# Tuning a nanobody against an RlmN N-terminal domain protein

The target is a dual-specificity RNA methyltransferase RlmN N-terminal domain-containing protein from a marine sediment metagenome.

Target sequence: MIIQKEDIKNFTLNELQEEVKNLGVEKYRATQLFDLLYKKGIEDFREMLSLPASFRGLLQENYYINKIELANLSA

Starting nanobody: DVQLVESGGGLVQPGGSLRLSCAASGDTSNITAAGWYRQAPGKQRELVATIFSGGITNYADSVKGRFTISRDNAKNTVYLQMNSLRPEDTAVYYCNARVQIGGRTREDYWGQGTLVTVSS

Computed backbone of the complex, before any changes:
């Protein structure tokens, strides 16, 4: 069965807490990840250096970060 | 839509092994997670194992070290190898596939279930 990466921005904070739990990671890491995505606006998991390298690897292998470009808004 | 068909359930003695299969068909292009759940009589359905795109797996504590989830992309199939089976593993086992539709919308698809009975 082919399984695709999911857009990490498809999750609310509460849903993200359950998602990281499914990856075997503690719930508070979801809050850290959420802040990096939305408060700091980091668009590459590899740049999220405040997260453990193992967690960054899990994220990179299973998710992607949808990038909303300004060109998509100018149509 | 996704259709999921489980097979491989049956009656087995304690300490025995079974391998469950879940074949997916239909529009399978947006599956983002697959897994196995089980429901024993009088209990709520519980997660057994999940597999993600990178091959990362998660297991319920009660099955760790005994059960293994795996996939075969060519056969569009997910497996659950169940070893060292116990009477407590008796349940209907359901395959699940999570499908990303778009926005924050996801759908879960379920198979019909396959019965596993662990008894002398």
């Amino acid at each position: 069965m082919i399984i695709q990466k999911e857009d990490i921005k498809n999750f609310t904070l509460n849903e993200l807490q359950e998602e990281v739990k499914n990856l075997g990671v503690e719930k508070y890491r979801a809050t850290q990840l959420f802040d990096l995505l939305y408060k700091k606006g980091i668009e590459d998991f590899r740049e999220m250096l405040s997260l453990p390298a193992s967690f960054r690897g899990l994220l990179q292998e299973n998710y992607y970060i949808n990038k909303i470009e300004l060109a998509n808004l100018s149509a | 839509d996704v259709q999921l068909v489980e097979s491989g359930g049956g009656l087995v003695q304690p300490g025995g092994s079974l391998r469950l299969s879940c074949a997916a068909s239909g529009d399978t292009s947006n599956i983002t997670a697959a897994g196995w759940y089980r429901q024993a009589p009088g209990k709520q359905r519980e997660l057994v194992a999940t597999i993600f795109s990178g091959g990362i797996t998660n297991y319920a504590d009660s099955v760790k070290g005994r059960f293994t989830i795996s996939r075969d992309n060519a056969k569009n199939t997910v497996y659950l190898q169940m070893n060292s089976l116990r009477p407590e593993d008796t349940a209907v086992y359901y395959c699940n596939a999570r499908v990303q539709i778009g926005g924050r919308t996801r759908e879960d698809y379920w198979g019909q279930g396959t019965l596993v009975t662990v008894s002398s």

All structures and binding effects here are computed predictions, and experiments might show something different.

## 1. S29V+F52Y+S53P

The starting nanobody is our first template. Its Ser29 grazes target Gln4, and Phe52 rests on target Asn22 and Leu23. Ser53, in CDR2, lies against target Ile3, Gln4 and Lys5 and hydrogen-bonds to Glu61 and Asn62.

Predicted affinity is far lower, and no reliable pose emerges. Proline lacks a backbone NH and may disrupt the loop's hydrogen bonding, though its effect is not isolated.

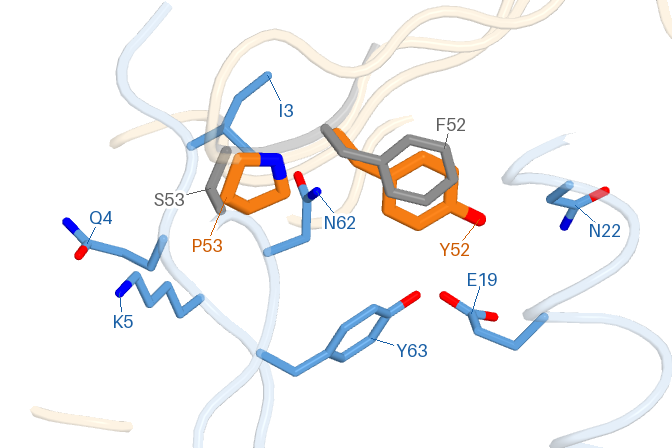
S53P and F52Y laid onto the template's pose near target Ile3, Gln4, Lys5 and Asn22, with old side chains gray, new ones orange and target residues blue. These views use one predicted model apiece and draw its polar contacts as dashes; a bond that most other predictions lack is treated as absent in the text.

## 2. R98Q

Arg98, in CDR3, forms salt bridges with target Glu6 and Glu19. Glutamine here is predicted to be very harmful, leaving the binding mode uncertain. This acidic patch probably needs a positive charge nearby.

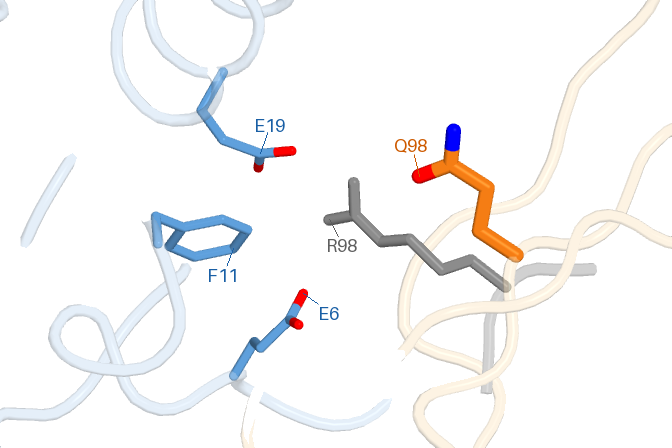
R98Q beside target Glu6, Phe11 and Glu19.

## 3. G54R+N58S+R106Y

The binder's Gly54 backbone hydrogen-bonds to target Glu61 and Asn62, while its Asn58 contacts target Asn22. Arg106, in CDR3, pairs with target Glu6 and Glu15 and touches Asn10 and Phe11.

The variant has much lower predicted affinity and cannot be placed reliably. Crowding at position 54 and lost salt bridges are both plausible causes.

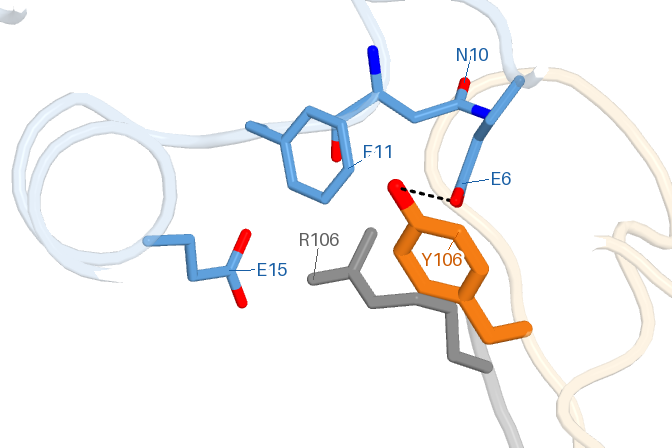
R106Y with target Glu6, Asn10, Phe11 and Glu15.

## 4. T32R

Thr32, in CDR1, sits against target Glu6 and hydrogen-bonds to it. Arginine is predicted to be severely harmful. There is no dependable structure to inspect, but the long side chain may not fit, however attractive its charge.

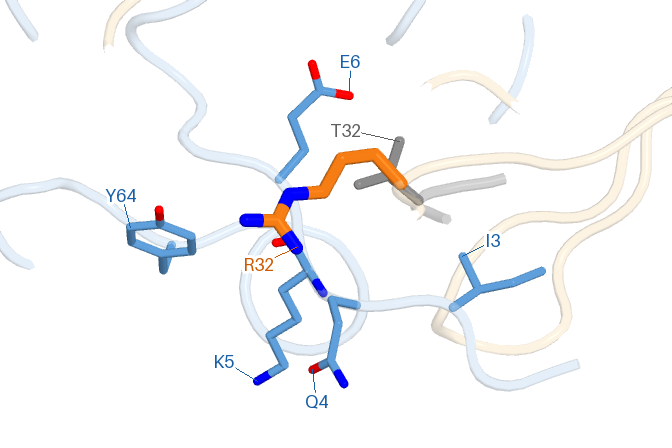
T32R near target Gln4, Lys5 and Glu6.

## 5. T32L+S53Y+I101L

Binder Thr32 bonds to target Glu6, and Ser53 lines the target's Ile3 to Lys5 stretch. Ile101, in CDR3, makes no lasting contact.

Predicted affinity falls sharply, with no clear pose. Enlarging two small hydrogen-bonding residues may spoil a close fit.

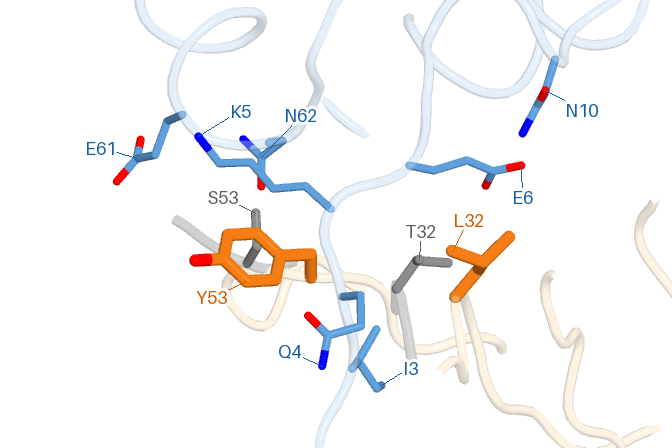
S53Y and T32L with target Ile3, Glu6 and Glu61.

## 6. I31S+S53Y+R104G

Binder Ile31 touches target Met1 and pairs its backbone with Gln4. Ser53 bonds to the target's Glu61 backbone, and Arg104 leans on target Asn10.

Together the mutations are predicted to be harmful. Ser31 keeps the backbone pairing but loses Met1, Tyr53 loses the Glu61 bond, and Gly104 scarcely reaches Asn10. Any of these losses could contribute.

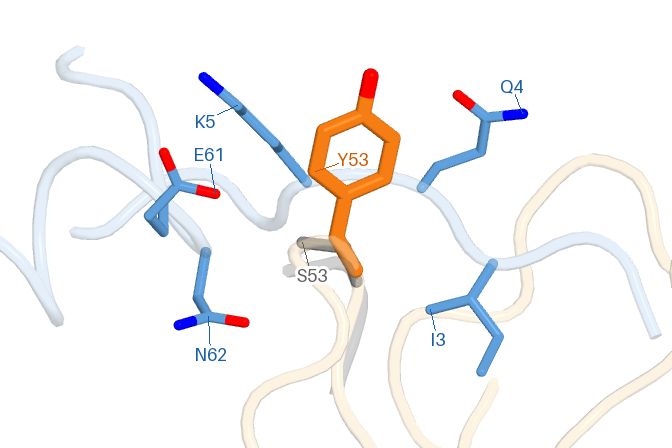
S53Y among target Ile3, Gln4, Lys5, Glu61 and Asn62.

## 7. F52W+R104K+R106S

In the template, Phe52 covers target Asn22 and Leu23, Arg104 touches target Asn10, and Arg106 bridges target Glu6 and Glu15.

Predicted affinity is lower, and the pose is uncertain. Serine cannot replace the salt bridges, a likely cost, although tryptophan's bulk may also matter.

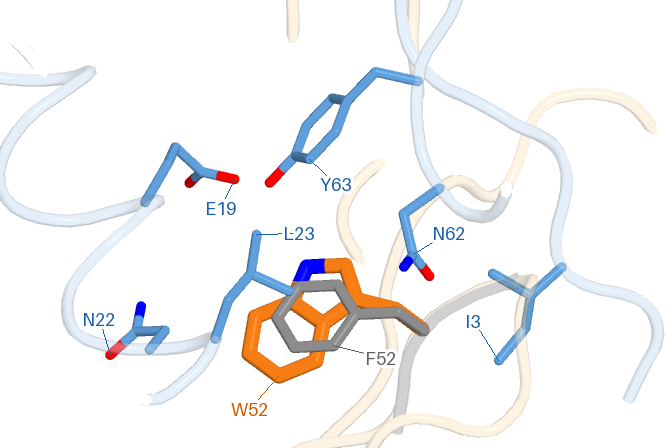
F52W near target Glu19, Asn22 and Leu23.

## 8. I56A+R98K+G103H

Binder Ile56 contacts target Leu23 and Leu58, Arg98 pairs with target Glu6 and Glu19, and the Gly103 backbone bonds to target Asn10.

The combination is predicted to be harmless but no better, so the template stays. Ala56 only brushes the target, and Lys98 and His103 make no steady contacts. Binder Arg106 switches from target Glu15 to Glu19. That shift, with lysine's retained charge, may explain why this variant fares better than R98Q.

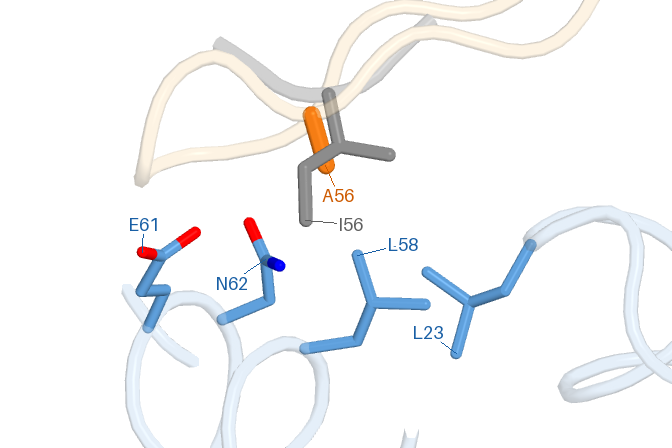
I56A with target Leu23 and Leu58.

## 9. S53A+R104Y+T105D

Binder Ser53 hydrogen-bonds to target Glu61 and Asn62. In CDR3, Arg104 touches target Asn10, while Thr105 has no steady partner.

Predicted affinity is higher, and this variant becomes the template. Ala53 still fits against target Ile3 to Lys5 without serine's hydrogen bonds. Tyr104 spreads over target Asn10, Phe11 and Thr12, and the backbones of Tyr104 and Asp105 both bond to Asn10. A better seated CDR3 is a plausible reason, but no single mutation can take the credit.

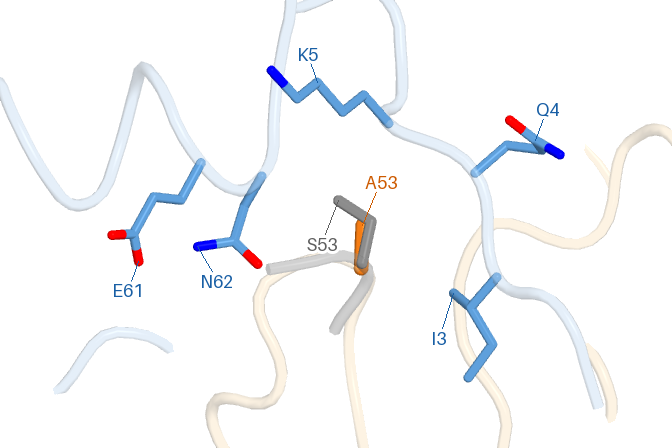
S53A beside target Ile3, Gln4, Lys5 and Glu61.

## 10. A34V

Ala34, in CDR1, lies just within reach of target Met1 and Ile3. Valine is predicted to be harmful. It packs against both residues, and binder Ile51 and Asn73 gain contacts too, so the contacts do not explain the loss.

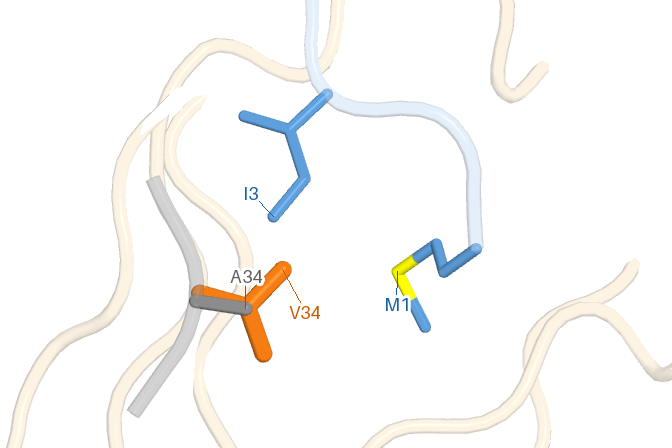
A34V with target Met1 and Ile3.

## 11. Y104H

Binder Tyr104 lies across target Asn10, Phe11 and Thr12. With histidine, predicted affinity is essentially unchanged, and the template keeps tyrosine. His104 retains the backbone bond to Asn10 and adds a bond to the target's Lys9 backbone, perhaps offsetting the lost packing.

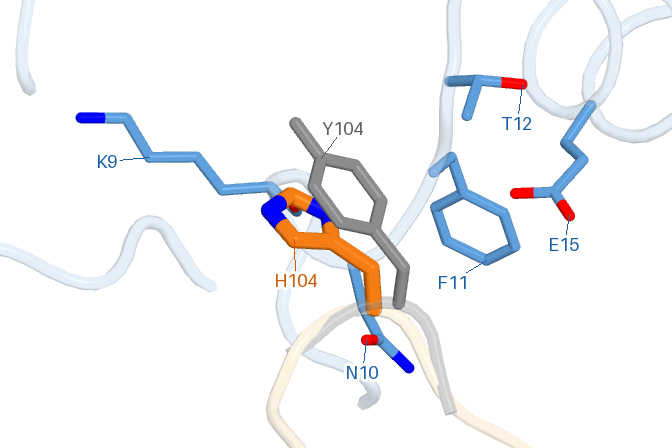
Y104H near target Lys9, Asn10, Phe11 and Thr12.

## 12. F52Y

In the current template, Phe52 rests on target Asn22. Adding a hydroxyl is predicted to be helpful, and the mutation is carried forward.

Tyr52 now meets target Leu23, while binder Ile56 gains packing on target Leu58 and binder Asn58 on target Asn22. No new hydrogen bond appears, so the benefit may come from CDR2 settling against the target's helices. This suggests that variant 1 suffered from its other mutations.

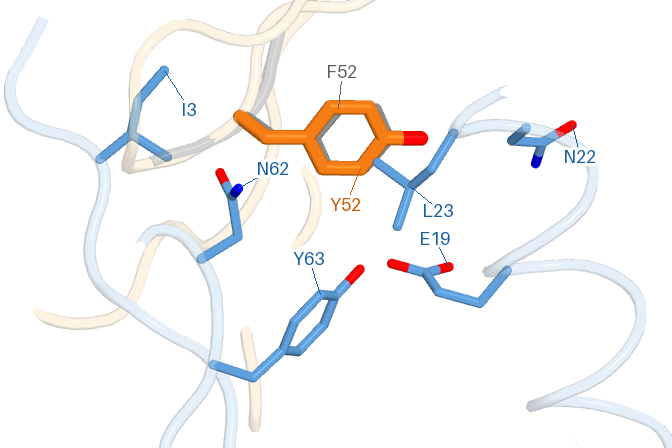
F52Y with target Glu19, Asn22, Leu23 and Tyr63.

## 13. G54T

Binder Gly54 hydrogen-bonds through its backbone to target Glu61 and Asn62. Threonine gives far lower predicted affinity. It touches Glu61 but loses both bonds. The turn probably needs a backbone shape that glycine adopts easily and a branched residue resists.

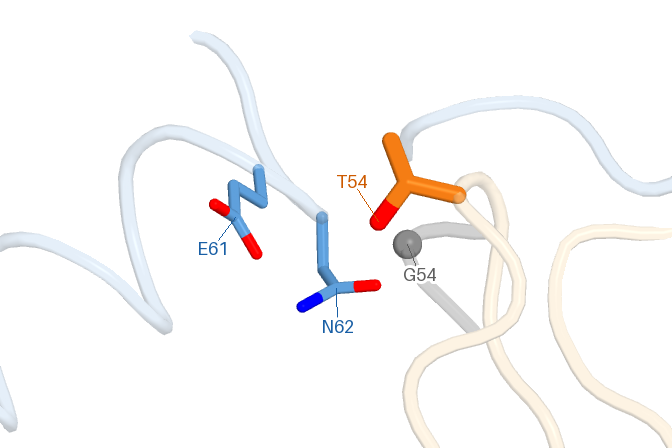
G54T beside target Glu61 and Asn62.

## 14. Y52F+A53R+Y104G

The template's Tyr52 contacts target Leu23, Ala53 nestles against target Ile3 to Lys5, and Tyr104 covers target Asn10 and Phe11.

This set is predicted to be very harmful. Phe52 returns to target Asn22, Arg53 brings positive charge close to Lys5, and Gly104 loses the ring's packing. Binder Gly54 and Asp105 each lose a backbone bond. Repulsion and lost contacts probably add up.

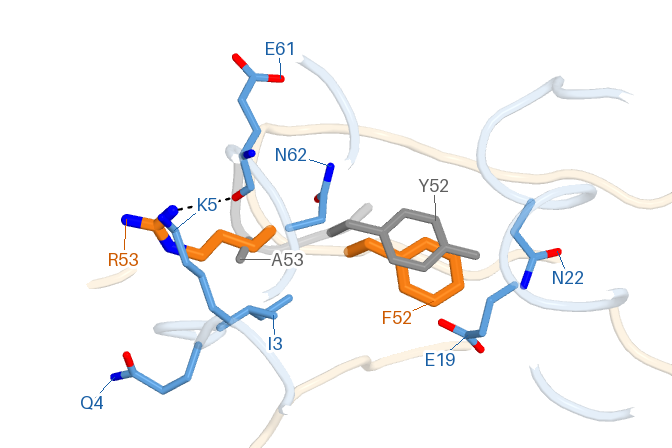
A53R and Y52F near target Lys5, Asn22 and Glu61.

## 15. T32L+Y52F+Y104G

Binder Thr32 bonds to target Glu6, while the two tyrosines cover target Leu23, Asn10 and Phe11. Predicted affinity drops steeply, and no trustworthy pose remains. Leucine cannot supply threonine's hydrogen bond, which may compound the loss of both tyrosines.

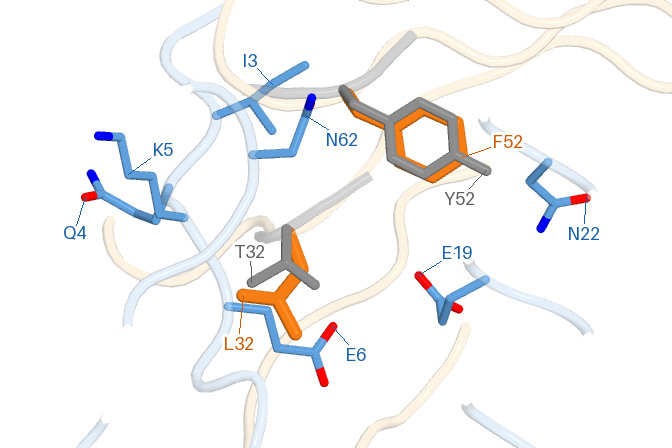
Y52F and T32L with target Glu6 and Asn22.

## 16. S29H

Ser29, in CDR1, only skims target Gln4. Histidine is predicted to be harmless, with no gain, and is not kept. Its contact is equally faint, suggesting a peripheral position, although binder Asn73 loses a bond to the target's Ile2 backbone.

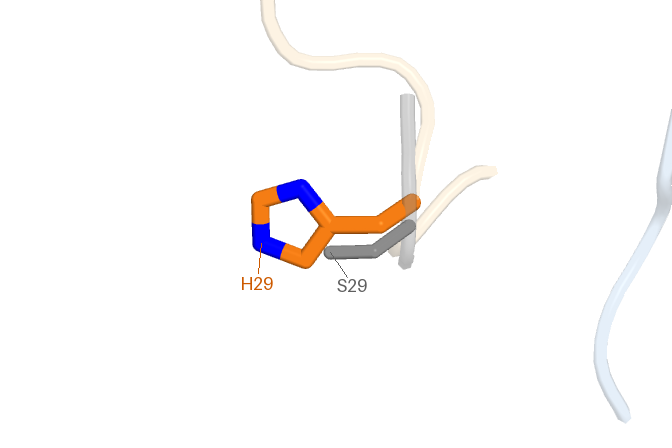
S29H, with no target residue close enough to draw.

## 17. A53G+I56T+Y104R

Binder Ala53 fits against target Ile3 to Lys5, Ile56 against target Leu23 and Leu58, and Tyr104 against target Asn10 and Phe11.

Predicted affinity is much lower. Gly53 hardly reaches the target, Thr56 trades Leu23 for hydrogen bonds to target Glu61 and Asn62, and Arg104 bonds to target Lys9 but leaves Phe11. The new polar contacts apparently cannot repay the lost packing.

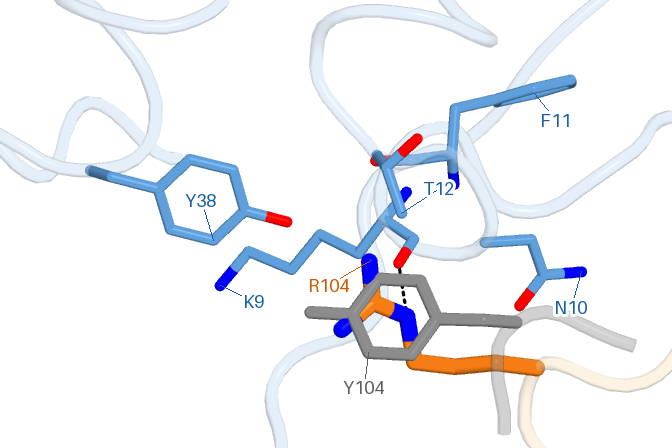
Y104R near target Lys9, Asn10 and Phe11.

## The best design and what the target wants

Variant 12, carrying F52Y+S53A+R104Y+T105D, is the best overall. Its interface is confidently modelled, and its predicted affinity is far higher than the starting nanobody's.

Final sequence: DVQLVESGGGLVQPGGSLRLSCAASGDTSNITAAGWYRQAPGKQRELVATIYAGGITNYADSVKGRFTISRDNAKNTVYLQMNSLRPEDTAVYYCNARVQIGGYDREDYWGQGTLVTVSS

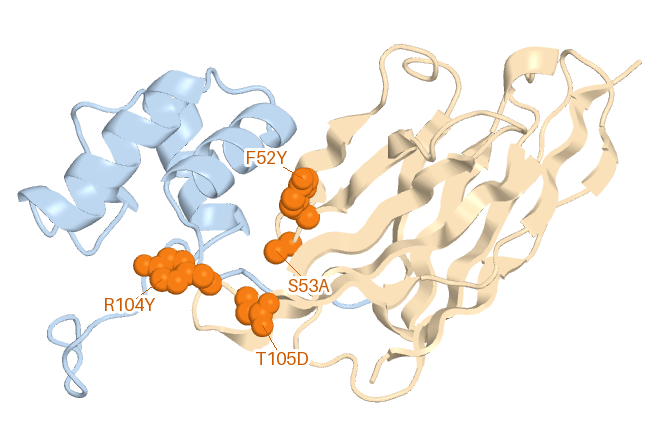
The final complex, with the target pale blue, the binder pale orange and side chains changed from the start as orange spheres.

In CDR2, the predictions favor tyrosine at 52 against target Leu23, a small side chain such as alanine at 53, and glycine at 54. Binder Ile56 adds hydrophobic packing, though alanine is tolerated in one combination.

In CDR3, they favor positive charge at 98 and 106, facing target Glu6, Glu15 and Glu19. Tyrosine or histidine suits 104, where the surrounding backbone bonds to target Asn10.

In CDR1, they favor keeping Thr32 against target Glu6. Binder Ile31 and framework residues Ala24, Asp72, Asn73, Thr77 and Val78 hold the target's N-terminus, although those framework positions are never varied.

The predictions argue against arginine at 32, valine at 34, threonine at 54 and glutamine at 98. On the weaker evidence of combined mutations, they also discourage leucine at 32, removing the charge at 106, glycine at 104, and proline, glycine or bulky residues at 53.